# Design review: a minibinder for a viral prolyl 4-hydroxylase domain protein

The target was the prolyl 4-hydroxylase alpha subunit Fe(2+) 2OG dioxygenase domain-containing protein from an uncultured virus.

Target sequence: MLNNYVLNLKEKDKGRIVTNYGGWQSNMIKSKIHEDLSPSENTDIIEKFIESLQNAINECVKMAGLMDLQICDYWWNINYKGDYNKPHHHSDSILSGVYYIDIPEDNMGDIHFEREDPAQYFLPRYMPTRNKLTSTRATYKPKTGGLLIFPSWVTHSVDGNKTDKPRISMSFNTTIARTPANDELARMNGFKI

Starting binder sequence: MDEEVITADTEDGGRIELYRRDGRWILYDPDFPIYRLRLDEDLELAPPDPDDPDFARALRAAR

Co-folded model of the target and the binder:
């Protein structure tokens, strides 16, 4: 369902280049709903999807002890054989994420997250234990239905797709939500909103 | 509140945490920090993939 939506969108949206090397990345969508595309194609399934992502974000926010966050922009990705993303992070956001819409095979491009401090320059590569002190990189295989949520400042990259099938995914950013709770918190601490 | 956090080692010797609240599941890598979730075919929050070795290890640790 989402798979067909993204493939159809690619026929209408020329896309843009940001950190992608090859492939297609849609224009950024900055509202809850696509305002420029056919409403009938995206009313139920896209609204359901965005709501479910927001629910997942809310769970991460509770676990992390953060203020309520809201999805502020998102985009779709299609990456063919050899397409990848350069190391990057997301500015003007607090939590970012990726959802894997269609990953039919292995070897479609792992995502790598880099440690934010210089520990990799001091620790030997043969260190047998991975923990907060010794770990330098985390790597995750994409899987259909998989969702990764991470701090927007964490540098990450995506390997090239080694298969003849497209890797289809969705990416998003969040910001401080305008909720009664957040507005009250700002007011209680003397901030005008 | 039906909350629990289970800690287990990953296959490569790192740490993972399995956070469970009200039937919702999050795998968490505290070292980077990365939250790992899954949506099912109906686009609802669902348990991690049963074939995920980190999930299996966390479930064993819970017993």

All structures and outcomes here were computed predictions, and none was measured in a laboratory.

## The strand pairing and its flanks

The first step, D49->Y in a binder loop, was predicted to be neutral. The aspartate had formed a salt bridge with target K143. Tyrosine instead lay against that lysine and hydrogen-bonded to the backbone of target T144, while binder D51 took over the salt bridge. The nearby acid may have compensated for the lost charge. The starting design remained the parent sequence.

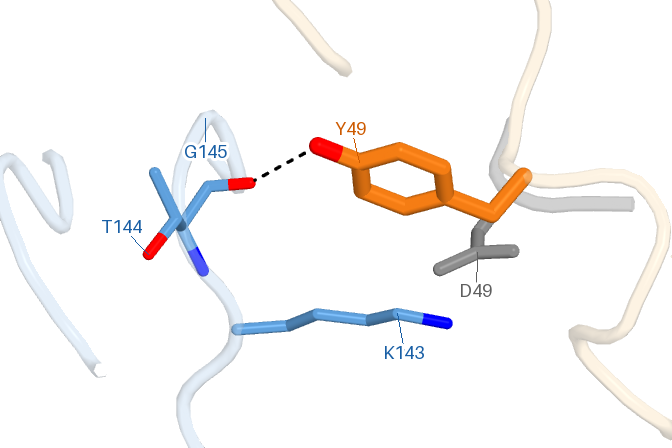
D49->Y beside target K143, T144 and G145, with the old side chain gray, the new one orange and target residues blue. Only one of the repeated predictions is pictured each time, with dashes for its possible hydrogen bonds; only those that persist from model to model count as bonds in the text.

Y35->L, in binder strand 4, gave a poorer predicted binder and was dropped. Like tyrosine, leucine touched target C60, M63 and I149 and paired its backbone with that of I149, although binder L43 lost contact with target I45. With the local partners unchanged, the contacts explained little. The larger aromatic ring may simply have filled this hydrophobic site better.

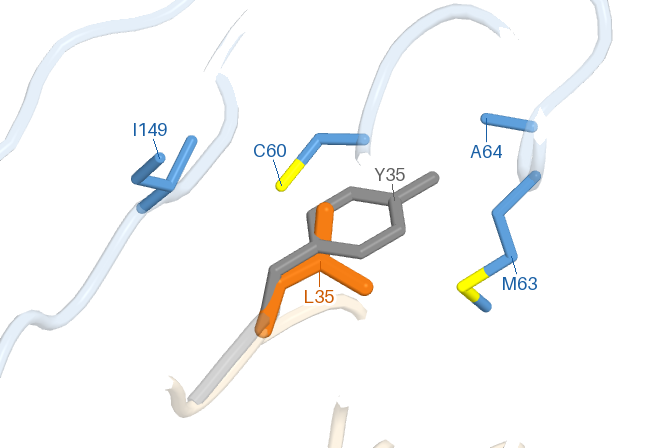
Y35->L with target C60, M63, A64 and I149.

R15->Y, in binder strand 2, came out behind in the prediction, so arginine stayed. It had only grazed target R130, and tyrosine found no consistent partner. Elsewhere, binder R24 stopped resting against target E59. These small shifts offered no clear cause for the result.

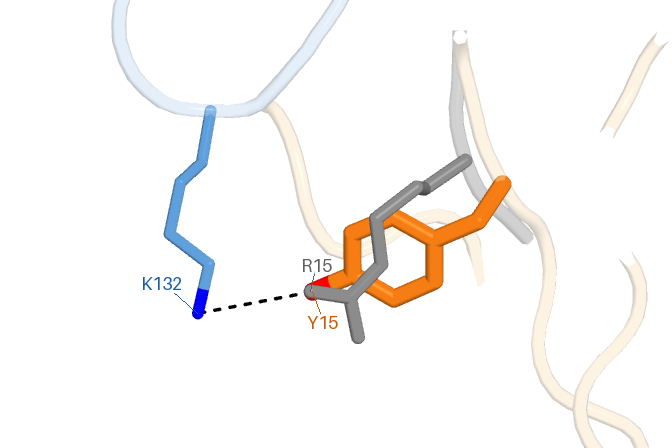
R15->Y, shown with target K132.

## The surface facing the target's M63 helix

Y28->E, in binder strand 3, was predicted to be deleterious and was not kept. Tyrosine had rested on target M63, whereas glutamate formed a salt bridge with target K132. Binder D31 lost its contacts with that lysine and met target S135, and binder Y35 traded side-chain contact with target I149 for A64. The new charge pair apparently could not make up for removing a ring from the methionine and disturbing the neighbours.

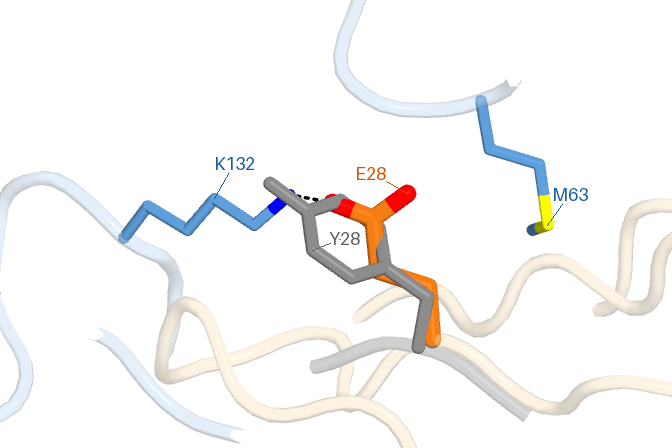
Y28->E with target M63 and K132.

The next substitution, R21->W in binder strand 2, was expected to hurt. Arginine had paired with target E59, despite lying near the positive charge of target K62. Tryptophan removed that possible repulsion and leaned on target K62 and M63, but gave up the salt bridge. This suggested that matching the helix's acidic residue was worth more here than added hydrophobic bulk. The parent sequence kept R21.

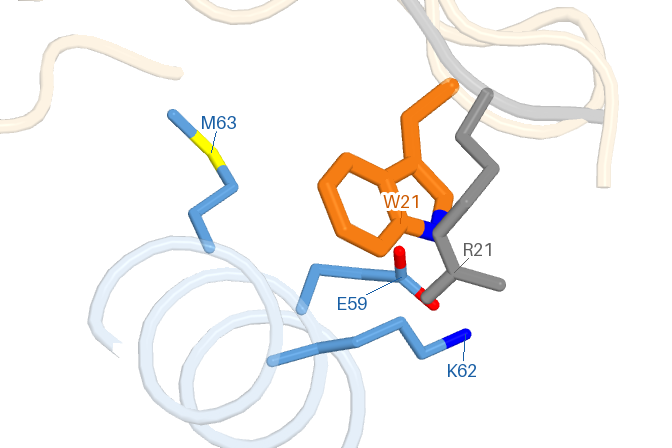
R21->W with target E59, K62 and M63.

L37->A, in binder strand 4, was predicted to be tolerated, with no gain to carry forward. Leucine had reached target A56, C60, L147 and I149. Alanine touched only L147, but preserved the backbone hydrogen bond to it. New backbone bonds also appeared from binder D12 and G14 to target R130. Either strand pairing mattered more than side-chain size at this position, or the gains elsewhere offset the loss.

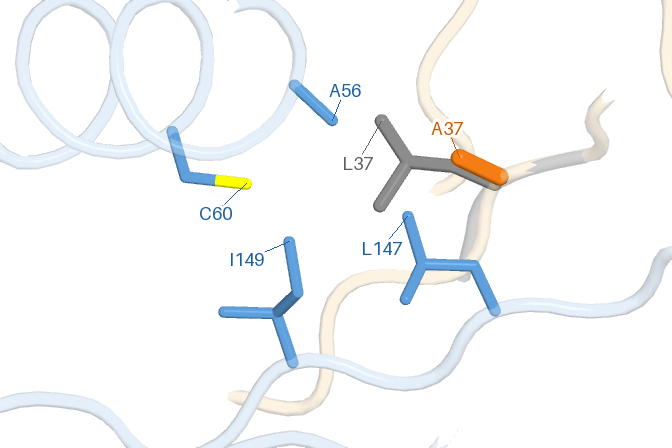
L37->A with target A56, C60, L147 and I149.

Y35->E, in the same strand, was predicted to be severely damaging and was discarded. The variant could not be placed reliably on the target, so its contacts were unknown. Tyrosine had sat among target C60, M63 and I149, where burying a carboxylate would probably be costly. Together with the milder setback from leucine, this implied a preference for a large, uncharged side chain, perhaps specifically an aromatic one.

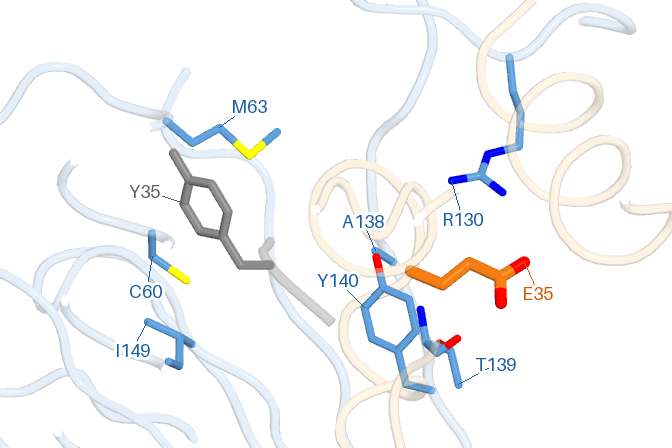
Y35->E laid onto the parent sequence's pose, with target residues including C60, M63, Y140 and I149.

With R24->H, in binder strand 3, the design came out level in the prediction, and the parent sequence stood. Arginine had lain along target E59 and formed a salt bridge with it, while histidine made only glancing contact. Binder L37 also lost touch with target C60. The salt bridge seemed dispensable, possibly because binder R21 was still paired with the same glutamate.

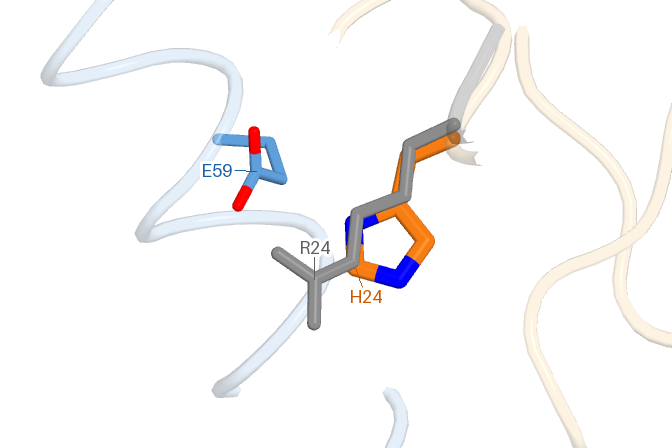
R24->H beside target E59.

## Around target R130 and P151

G13->L, in binder strand 2, made a poorer predicted binder and was set aside. Glycine had just brushed target R130. Leucine gained no lasting contact, and binder D31 lost its contact with target N131. The cause may have lain within the binder, since glycine permits backbone shapes that leucine disfavors, but the contacts did not settle this.

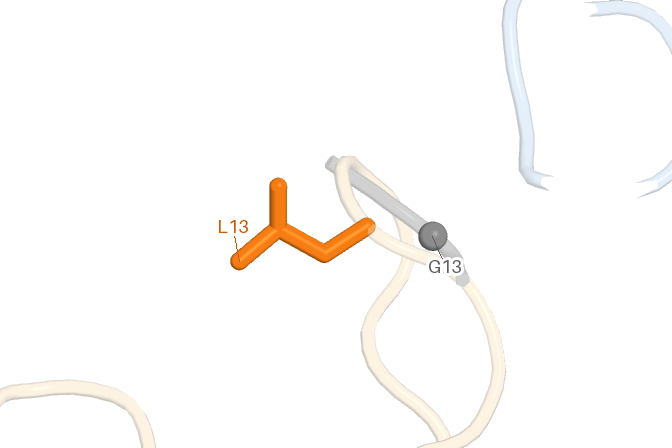
G13->L, with the old binder laid onto the new pose and no target residue near enough to be drawn.

P33->G, at the start of binder strand 4, was predicted to be beneficial. Proline had sat against target P151, whereas glycine only skimmed target I149, F150 and P151. No added packing or hydrogen bond accounted for the improvement. One possibility was that a more flexible backbone let the flanking binder residues, F32 and I34, settle with less strain. This variant became the parent sequence.

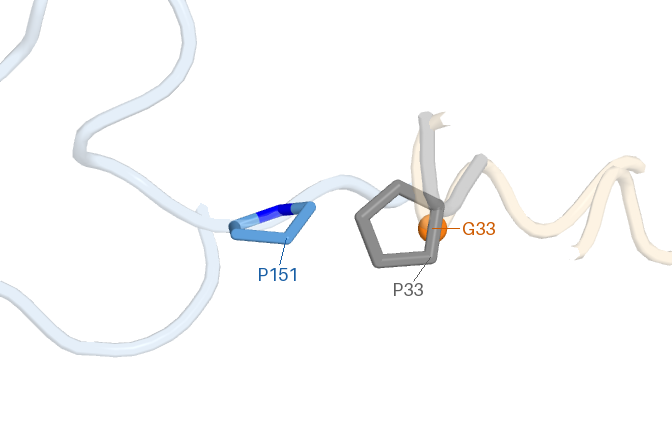
P33->G beside target P151.

On that background, the binder loop substitution D12->N was predicted to be neutral and was not adopted. D12 had formed a salt bridge with target R130 in the starting design, but that contact was already marginal in the parent sequence and stayed so with asparagine. Removing the charge therefore probably cost little. Binder R38 gained a contact with target G145, without evident benefit.

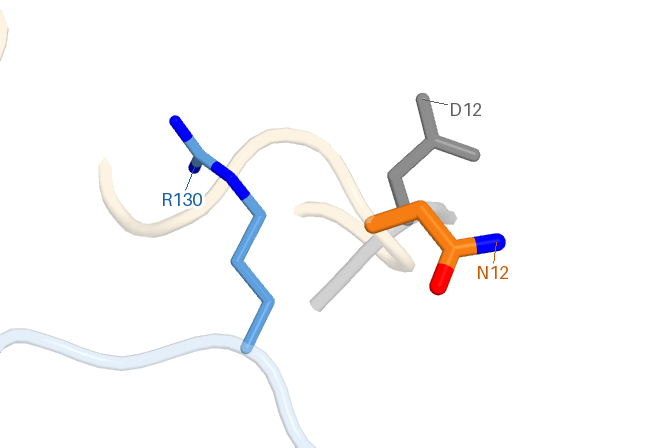
D12->N beside target R130.

## Binder strand 4 and the neighbouring strands

L39->F, in binder strand 4, was expected neither to help nor to hurt. Phenylalanine kept leucine's contacts with target F49 and Y99 and its backbone bond to target G145, and also reached target S52, L53, A56 and L147. Meanwhile, binder L37 lost contact with A56. The pocket seemed able to hold a ring, although some of the new packing may only have replaced a neighbour's. Leucine was retained.

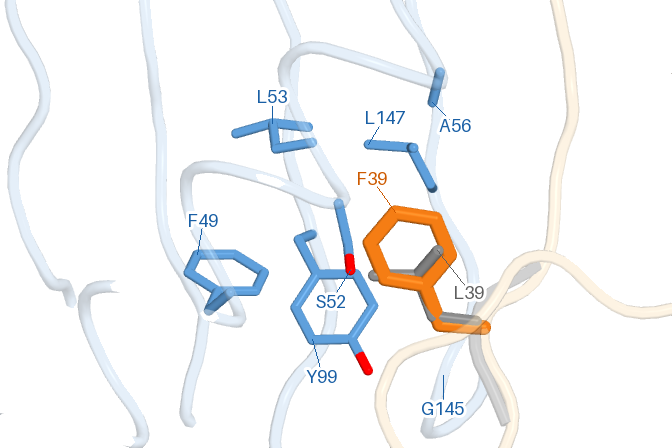
L39->F among target F49, S52, L53, A56, Y99, G145 and L147.

Y19->H, in binder strand 2, came out ahead in the prediction. Histidine rested on target M63 just as tyrosine had, and the only other change was that binder L37 lost contact with target C60. A smaller polar ring may have suited this edge of the methionine patch, but the contacts left the gain unexplained. H19 joined G33 in the parent sequence.

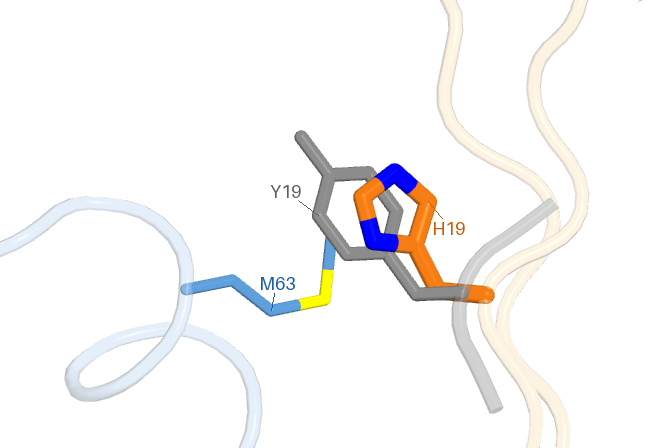
Y19->H beside target M63.

R38->Q, in binder strand 4, was predicted to be tolerated but no better, and was not carried forward. Both side chains touched target G145, and glutamine added hydrogen bonds to the backbone of target T144 and G145. Binder D49 also regained a salt bridge with target K143 that the parent sequence lacked. Such polar bonds compete with water, which may be why they brought no net advantage.

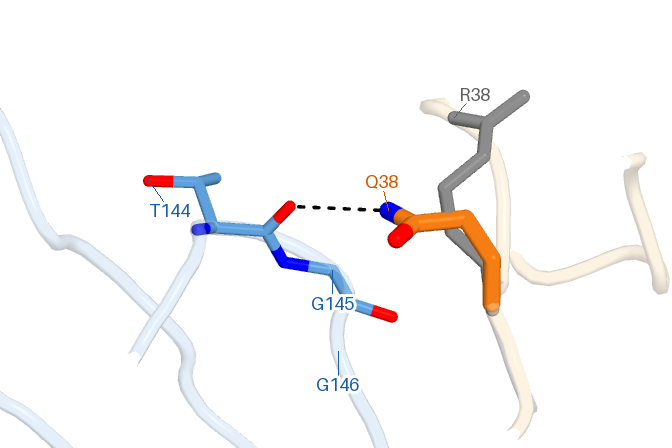
R38->Q with target T144, G145 and G146.

R36->L, also in strand 4, was predicted to be damaging, so arginine was kept. Leucine met the same target residues, Y140 and L148. Across the interface, however, binder R21 lost its salt bridge with target E59 and moved onto target M63, and binder I26 also lost contact with E59. The longer, charged arginine may have helped hold the sheet in a position that preserved those interactions.

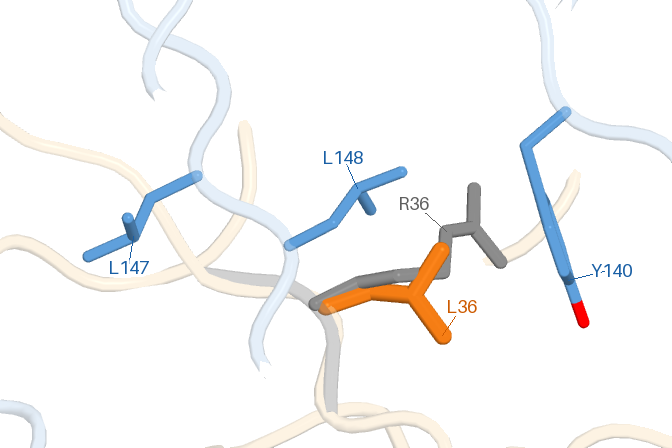
R36->L with target Y140, L147 and L148.

Y28->G, in binder strand 3, came out far behind in the prediction and was rejected. Glycine had nothing to replace the ring's contact with target M63. As with glutamate here, binder Y35 exchanged side-chain contact with target I149 for A64, and this time binder R24 also stopped lying against target E59. Both variants suggested that Y28 covered the methionine and helped position Y35. Glycine may have done more harm because it also tends to destabilize a strand.

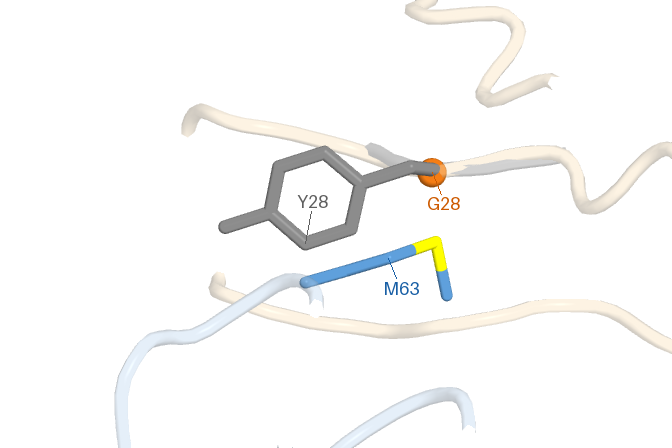
Y28->G beside target M63.

## The whole interface

The best design carried Y19->H + P33->G. It was a far better predicted binder than the starting design, and its interface was modelled with confidence.

Final binder sequence: MDEEVITADTEDGGRIELHRRDGRWILYDPDFGIYRLRLDEDLELAPPDPDDPDFARALRAAR

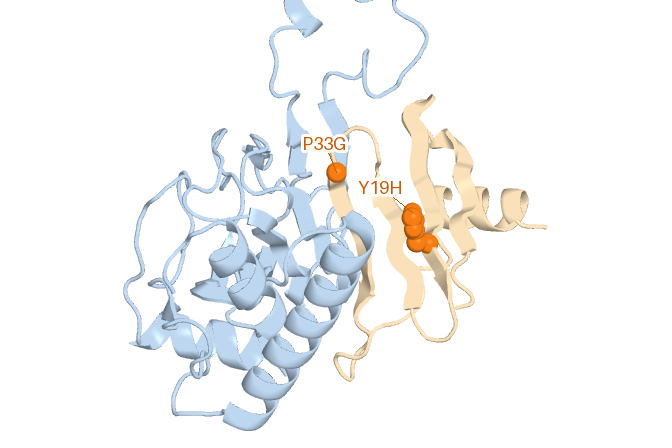
The final complex, with the target pale blue, the binder pale orange and the substitutions Y19->H + P33->G as orange spheres.

The predictions favored a binder that extended the target's sheet, with the backbones of binder Y35, L37 and L39 bonded to target I149, L147 and G145, respectively. Along that strand, tyrosine was preferred at position 35 and arginine at 36, while 37 accepted alanine, 38 glutamine and 39 phenylalanine. Glycine was favored over proline at 33. Binder F32 and I34 supplied hydrophobic contact around target F113, as binder L43 did around target F49, although none of these was varied.

Against the target's helix, the predictions favored rings around M63, with tyrosine at binder positions 28 and 35 and histidine at 19. They also favored arginine at binder position 21 to pair with target E59, whereas the charges at binder positions 12, 24 and 49 were individually replaceable. The changes they most strongly disfavored were an acid at 35 and glycine at 28, followed by an acid at 28, leucine at 35 or 36, and the bulky hydrophobic replacements tried at 13, 15 and 21.